# A minibinder on the surface of a helix-turn-helix protein

The surface covered by this binder had three kinds of chemistry: a hydrophobic patch of leucines and a phenylalanine, a strand with backbone groups available for hydrogen bonding, and a cluster of acidic residues beside a tyrosine. It belonged to a helix-turn-helix domain-containing protein from Bacilli, of which the sequence here may be a single domain. Every structure and outcome below came from computation, and none from measurement.

Target sequence: MATQKYEEQLLLLNSLFLSTQEAIDYLGVSKQCFHSLVARGKIQKIRKGSAVLYYADEISERKRQQPWLRQKYGPIQEG

Starting binder sequence: SPDERAAAETMRAMEEAVQAFAAGRPADEVRGLFEEVKRLASELLERMERTGSDDQLRKRNLERMMSVSDRLMEMLQ

Co-folded model of the target and the binder:
């Protein structure tokens, strides 16, 4: 069996793509915010059968640019 | 728009190629699918340059598809 070839293919796929939860965890945003970014075309979705993948390097680029503090808070009442 | 339609066609081609790669389909078939992705992406990039488009996000996305296609084709041979 070509077990080494399958392992190499899986490693390459895992290095180039992230699952939805992996992308959300890496960006540190809410699920709602993430799906909004996808719906607005700001993050590309790749369909693989019934699974959905995201480019790992796109997610990394996005994290560097994202205004991270604003995604953790809704409107805040003080007083 | 024509650029949105062409980008969508390129993404659909990429999805088909990635699916075939992950499913372990014959190498020559999978290579043909990734070469088609590169052709579509190159054609759209050339058109965007010719028409003076400054849509940097789309250009980056097309370049990414081409680079990932090349990396995955290296695994085939």
């Amino acid at each position: 069996m070509a077990t080494q070839k399958y392992e190499e293919q899986l490693l390459l796929l895992n290095s180039l793509f992230l699952s939805t939860q992996e992308a959300i965890d890496y960006l540190g945003v809410s699920k709602q915010c993430f799906h909004s970014l996808v719906a607005r075309g700001k993050i590309q979705k790749i369909r693989k059968g019934s699974a959905v993948l995201y480019y790992a390097d796109e997610i990394s680029e996005r994290k560097r640019q994202q205004p991270w503090l604003r995604q953790k808070y809704g409107p805040i009442q003080e007083g | 728009s024509p650029d949105e339609r062409a980008a969508a066609e390129t993404m659909r081609a990429m999805e088909e190629a990635v699916q075939a790669f992950a499913a372990g389909r014959p190498a020559d078939e999978v290579r043909g699918l990734f070469e088609e992705v590169k052709r579509l992406a190159s054609e759209l990039l050339e058109r965007m340059e010719r028409t003076g488009s400054d849509d940097q996000l789309r250009k980056r996305n097309l370049e990414r598809m081409m680079s990932v296609s090349d990396r995955l084709m290296e695994m085939l041979q």

The 77-residue binder met the target with its first and third helices. Helix 1 lay against the strand around target Ile46, while helix 3 ran from the acidic cluster toward target Leu12 and Leu16. Each variant was made from, and compared with, the working design, meaning the highest-ranked sequence up to that point.

## The hydrophobic patch and its borders

The first variant carried arginine in place of Glu16 and threonine in place of Val68. It scored above the start and became the working design. Binder position 16 made no persistent contact with either side chain. Val68 had rested against target Tyr55, and Thr68 met both Tyr55 and Phe17. Threonine keeps valine's branched shape while adding a hydroxyl, which may suit the border of a hydrophobic patch, but neither substitution could be credited separately.

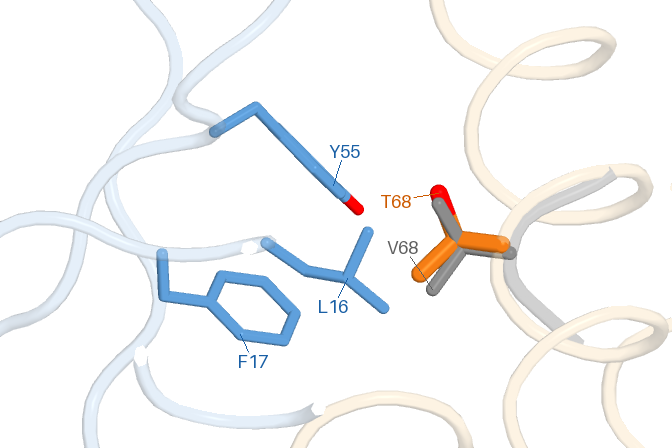
Threonine (orange) in place of binder Val68 (gray), with target Leu16, Phe17 and Tyr55 in blue. Here and below, any dashes link polar atoms that lie close in one sampled model; the discussion ignores those that don't recur across predictions.

Leucine in place of Val18 was predicted to be strongly deleterious. The valine had only grazed target Leu13, Phe17, Lys48 and Leu53, yet with leucine the binder could not be placed reliably. Light contact need not mean spare room, and the longer side chain may have fitted poorly among these neighbors.

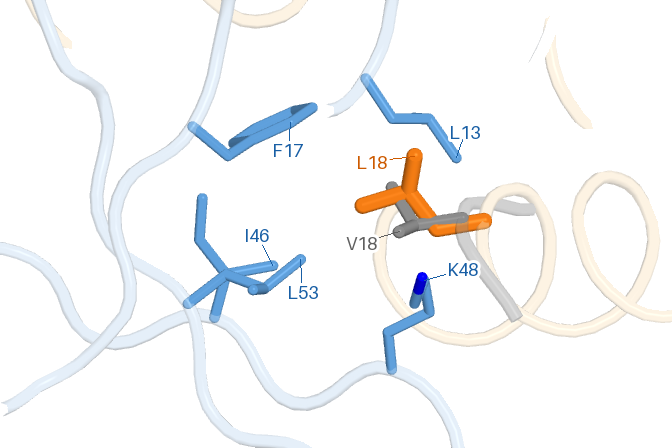
Leucine in place of binder Val18, with target Leu13, Phe17, Ile46, Lys48 and Leu53.

With glutamate in place of Leu72, the variant scored far below the working design. Leu72 had nestled against target Leu12 and Leu16, whereas the variant had no well-defined position on the target. A likely reason was the cost of stripping water from a carboxylate and setting it against hydrocarbon.

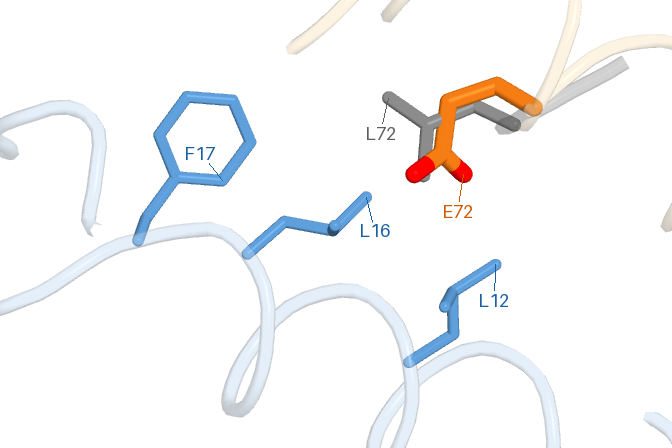
Glutamate in place of binder Leu72, overlaid on the earlier design's pose, with target Leu12, Leu16 and Phe17.

## The strand and the acidic cluster

Aspartate in place of Gln19 was predicted to be deleterious. Glutamine had lain against target Lys48, but aspartate only brushed Lys48 and Gly49, and a backbone hydrogen bond between binder Met75 and target Lys5 disappeared. A negative charge near lysine looks attractive, but this side chain may have been too short to benefit.

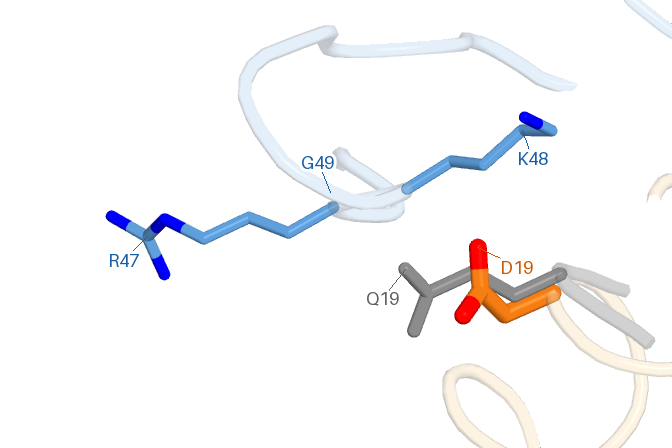
Aspartate in place of binder Gln19, with target Arg47, Lys48 and Gly49.

Histidine in place of Arg64 scored far below the working design. The arginine had packed against target Tyr55, Asp57 and Glu58 and formed salt bridges with Asp57 and Glu61. With histidine, the arrangement of the complex became uncertain. Shorter and mostly uncharged at neutral pH, histidine probably offered neither the reach nor the charge suited to this acidic surface.

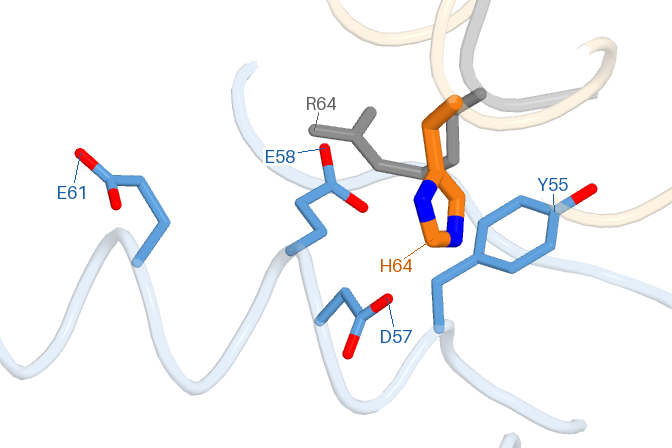
Histidine in place of binder Arg64, with target Tyr55, Asp57, Glu58 and Glu61.

Glutamine in place of Met11 was predicted to be beneficial and joined the working design. Methionine had leaned on target Gln44, while glutamine hydrogen-bonded to the backbone of target Lys45. Binder Val18 also settled against target Ile46. A polar side chain plausibly suited this stretch of backbone better than a hydrophobic one, although the new bond was not necessarily the cause.

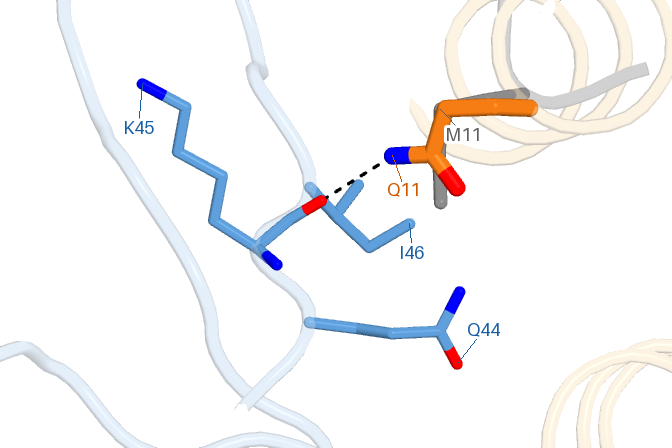
Glutamine in place of binder Met11, with target Gln44, Lys45 and Ile46.

## Along the target's leucine-rich helix

Tyrosine in place of Leu72 scored far below the working design. Where leucine had fitted against target Leu12 and Leu16, tyrosine left no dependable model of the complex. Its rigid ring and polar hydroxyl were probably hard to accommodate in a site that matched a smaller aliphatic group.

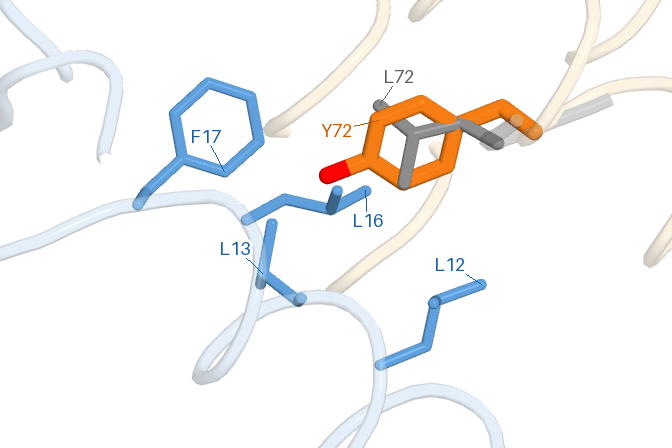
Tyrosine in place of binder Leu72, with target Leu12, Leu13, Leu16 and Phe17.

For methionine in place of Phe21, the predicted effect was deleterious. The ring had covered target Gln9 and Leu13, and methionine touched Leu12 instead. Binder Val18 gained contact with target Phe17, but binder Met75 lost its backbone hydrogen bond to target Lys5 and its packing against Glu8. The flexible chain may have favored a slightly different, poorer seating of the binder.

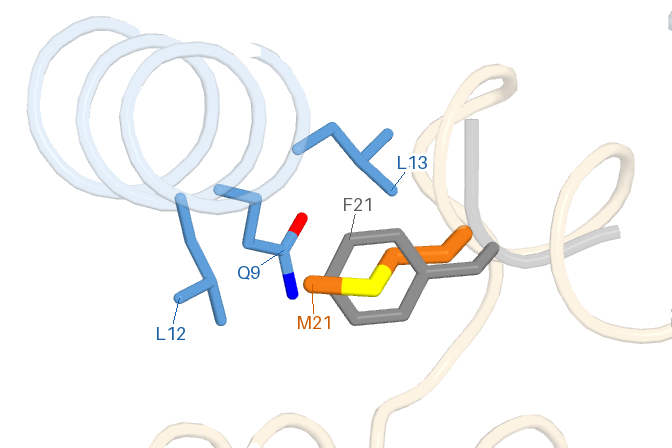
Methionine in place of binder Phe21, with target Gln9, Leu12 and Leu13.

Serine in place of Phe21 was predicted to be neutral, and phenylalanine stayed. Serine exchanged the ring's packing for a hydrogen bond to target Gln9, while binder Val18 and Leu72 gained contacts with target Phe17 and Leu13, respectively. These gains may have compensated for the missing ring. The bond from binder Met75 to target Lys5 was lost here too, so that loss alone could not explain the methionine result.

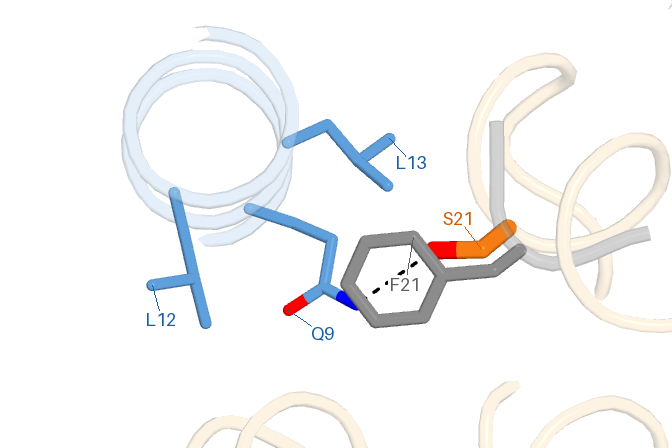
Serine in place of binder Phe21, with target Gln9, Leu12 and Leu13.

## The polar flanks

With glutamate in place of Gln11, the variant scored about level with the working design and was not retained. The hydrogen bond to the backbone of target Lys45 gave way to faint contact with Gln44, and binder Arg64 gained a salt bridge to target Glu58. Either that gain offset the loss, or polarity at position 11 mattered more than any particular bond.

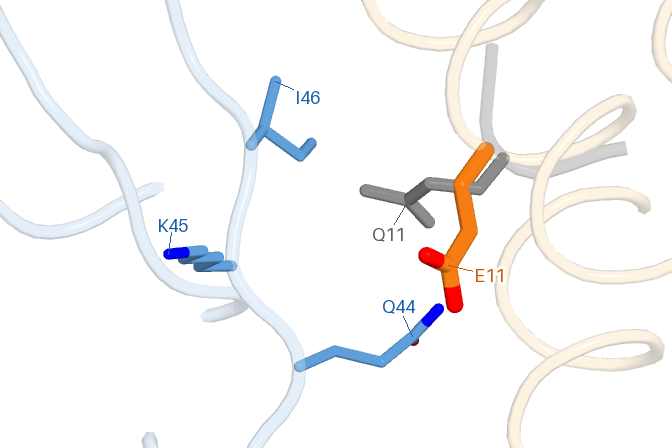
Glutamate in place of binder Gln11, with target Gln44, Lys45 and Ile46.

Histidine in place of Arg64, together with tyrosine in place of Gln77, was predicted to be strongly deleterious. Arg64 had formed salt bridges with target Asp57 and Glu61, whereas Gln77, at the binder's tail, had scarcely reached target Lys5. No trustworthy placement emerged for the variant. The histidine had been very costly alone and was probably sufficient here, leaving the tyrosine's effect unknown.

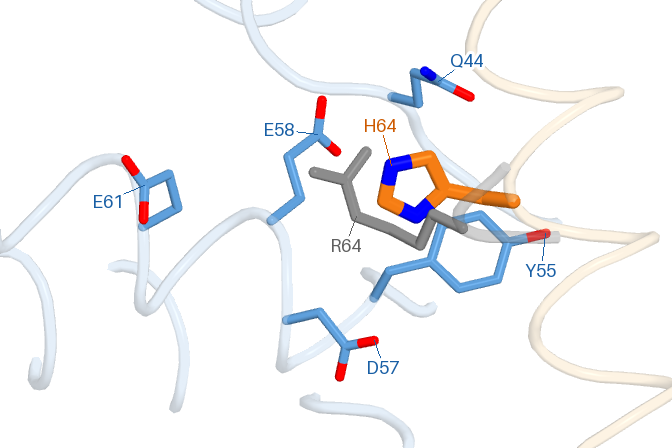
Histidine in place of binder Arg64, with target Gln44, Tyr55, Asp57, Glu58 and Glu61.

## The center of the interface

Another variant combined histidine in place of Met14 with tryptophan in place of Leu72, and scored far below the working design. Met14 had lightly touched target Ile46 and Tyr55, and Leu72 had sat against target Leu12 and Leu16. The new contacts were too uncertain to read. Crowding by tryptophan would agree with the tyrosine result at position 72, but a polar histidine near target Ile46 could also have contributed.

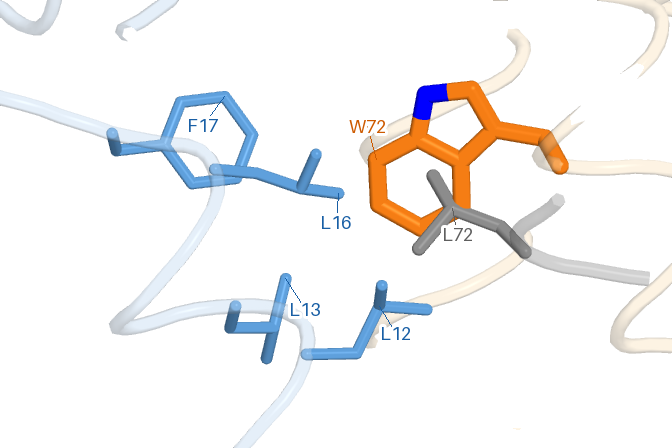
Tryptophan in place of binder Leu72, with target Leu12, Leu13, Leu16 and Phe17.

Leucine in place of Val18, now in a binder carrying Gln11, was predicted to be deleterious. Valine had packed against target Ile46, while leucine met Phe17 instead. Binder Glu15 also lost contact with target Ile46, and binder Ala22 lost its backbone hydrogen bond to target Tyr6. The penalty was milder than before, and the pattern suggested that the extra bulk displaced helix 1.

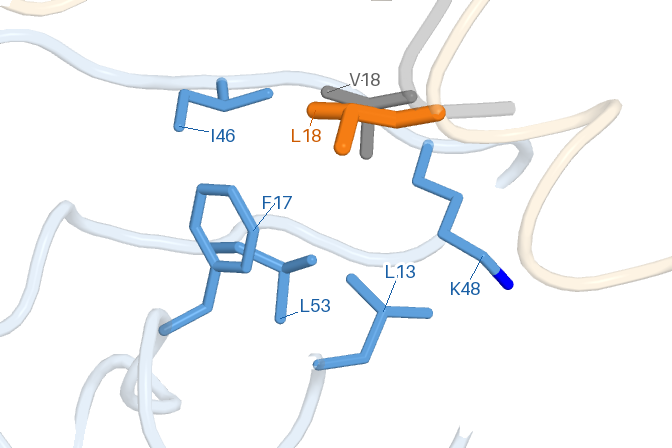
Leucine in place of binder Val18, among target Leu13, Phe17, Ile46, Lys48 and Leu53.

## Binder helix 3 and its neighbors on helix 1

Serine in place of Met75 scored above the working design and was carried forward. Methionine had spread over target Glu8, Gln9 and Leu12. Serine gave up that packing, kept the backbone hydrogen bond to target Lys5 and added one to Gln9, while binder Met14 closed onto target Ile46. A small polar residue may have let the helix end sit more comfortably against this largely polar stretch.

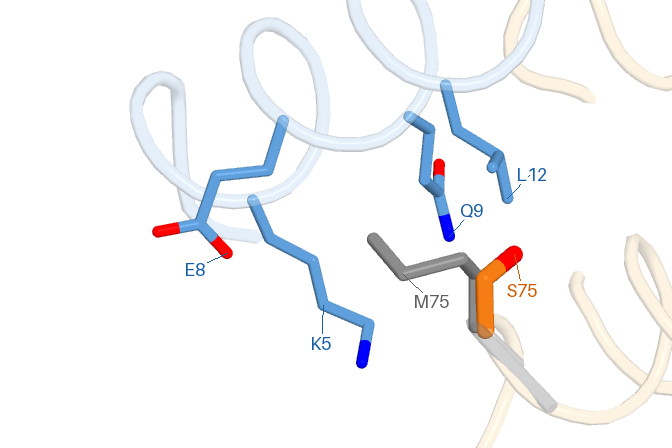
Serine in place of binder Met75, with target Lys5, Glu8, Gln9 and Leu12.

Lysine in place of Arg71 was predicted to be neutral, so arginine remained. Both side chains rested on target Leu16. That contact presumably used the hydrocarbon stem they share, making the form of the charged tip less important.

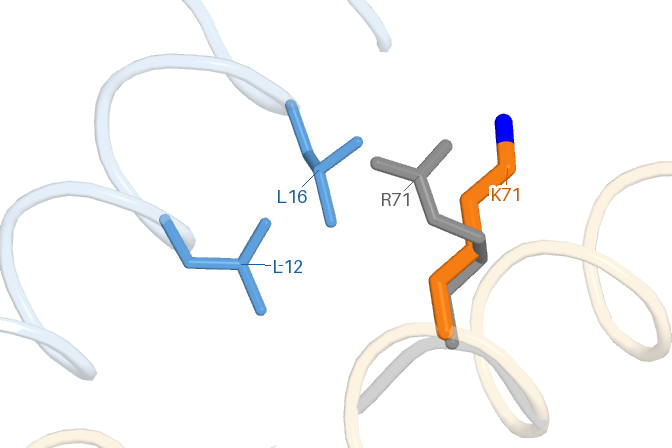
Lysine in place of binder Arg71, with target Leu12 and Leu16.

With tyrosine in place of both Met14 and Leu72, the variant scored far below the working design. Met14 had engaged target Ile46, and Leu72 target Leu12 and Leu16, but the altered binder found no convincing orientation. Tyrosine at position 72 had already carried a large penalty alone, so this said little about position 14.

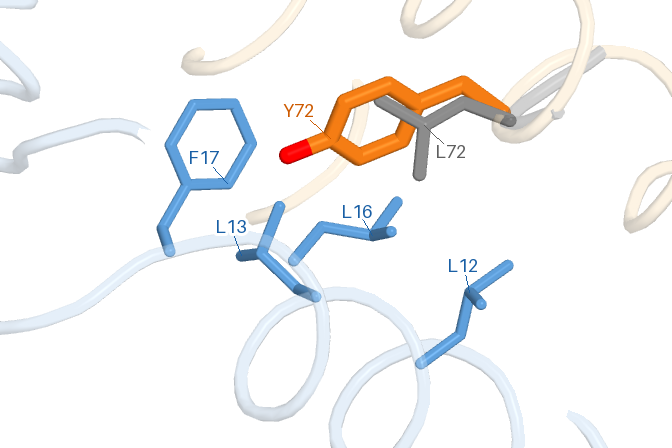
Tyrosine in place of binder Leu72, overlaid on the earlier design's pose, with target Leu12, Leu13, Leu16 and Phe17.

Leucine in place of Met65 was predicted to be deleterious. Either residue only skimmed target Tyr55, although a distant backbone hydrogen bond between binder Gln77 and target Lys5 was lost. The local contacts did not explain the result.

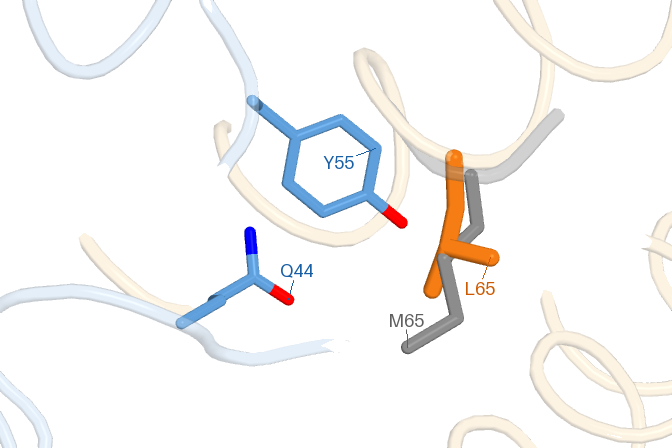
Leucine in place of binder Met65, with target Gln44 and Tyr55.

Glutamine in place of Arg60, paired with lysine in place of Arg64, scored far below the working design. Arg60 had formed a salt bridge with target Glu61, whereas Gln60 made no lasting contact. Lys64 kept the packing against target Tyr55 and the bridge to Asp57, but lost the bridge to Glu61 and the packing against Asp57 and Glu58. Leaving target Glu61 unpaired was a plausible cause, though the cost could not be divided between the substitutions.

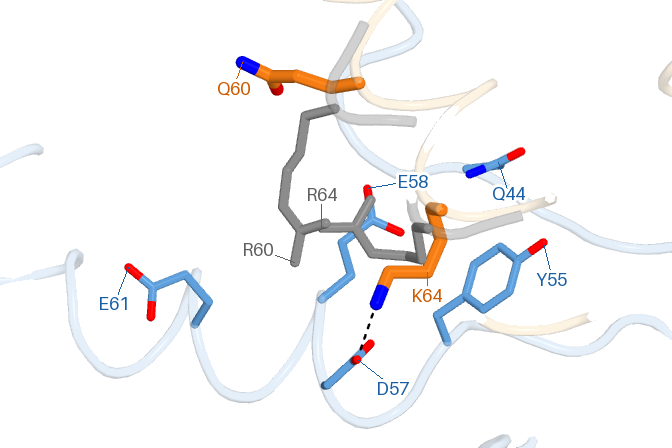
Glutamine and lysine in place of binder Arg60 and Arg64, with target Gln44, Tyr55, Asp57, Glu58 and Glu61.

For glutamate in place of Gln19, the prediction was neutral, and glutamine was kept. In this working design Gln19 hydrogen-bonded to the backbone of target Gly49, while glutamate made only glancing contact with Lys48 and Gly49. Set beside the aspartate result, this suggested that length mattered more than charge, although the two were tested in different backgrounds.

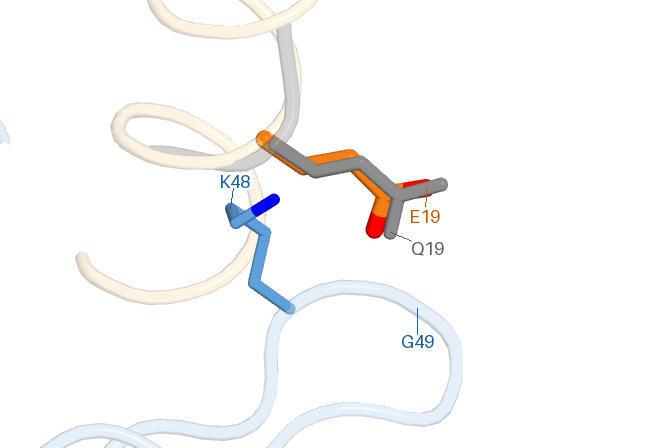
Glutamate in place of binder Gln19, with target Lys48 and Gly49.

## The interface as a whole

The highest-ranked design carried glutamine in place of Met11, arginine in place of Glu16, threonine in place of Val68 and serine in place of Met75. It scored far above the start, and its interface was predicted with confidence.

Final binder sequence: SPDERAAAETQRAMERAVQAFAAGRPADEVRGLFEEVKRLASELLERMERTGSDDQLRKRNLERMMSTSDRLMESLQ

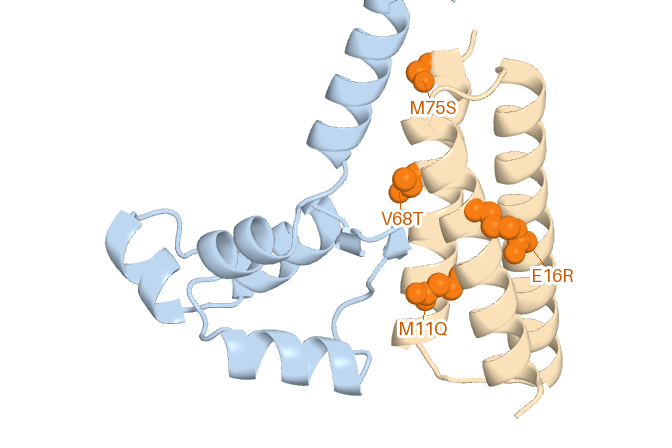
The final complex, with the target in pale blue, the binder in pale orange and side chains that differ from the start as orange spheres.

The predictions favored a binder anchored by Leu72 on the target's hydrophobic patch and Arg64 on its acidic cluster, with Arg60 adding a salt bridge alongside. Near the center they favored compact Val18 and flexible Met65, and accommodated Thr68 against the target's aromatic rings. Along the strand they preferred long polar side chains, glutamine or glutamate, at binder positions 11 and 19. Binder Glu15 hydrogen-bonded to the backbone of target Arg47, but was never varied.

Toward the edge, the predictions favored a small polar serine at binder position 75 and accepted arginine or lysine at 71 and phenylalanine or serine at 21. They argued against methionine at 21, aspartate at 19 and leucine at 18 or 65. Above all, they argued against putting an acidic or bulky aromatic residue at 72, or weakening the arginine pair that faced the target's acids.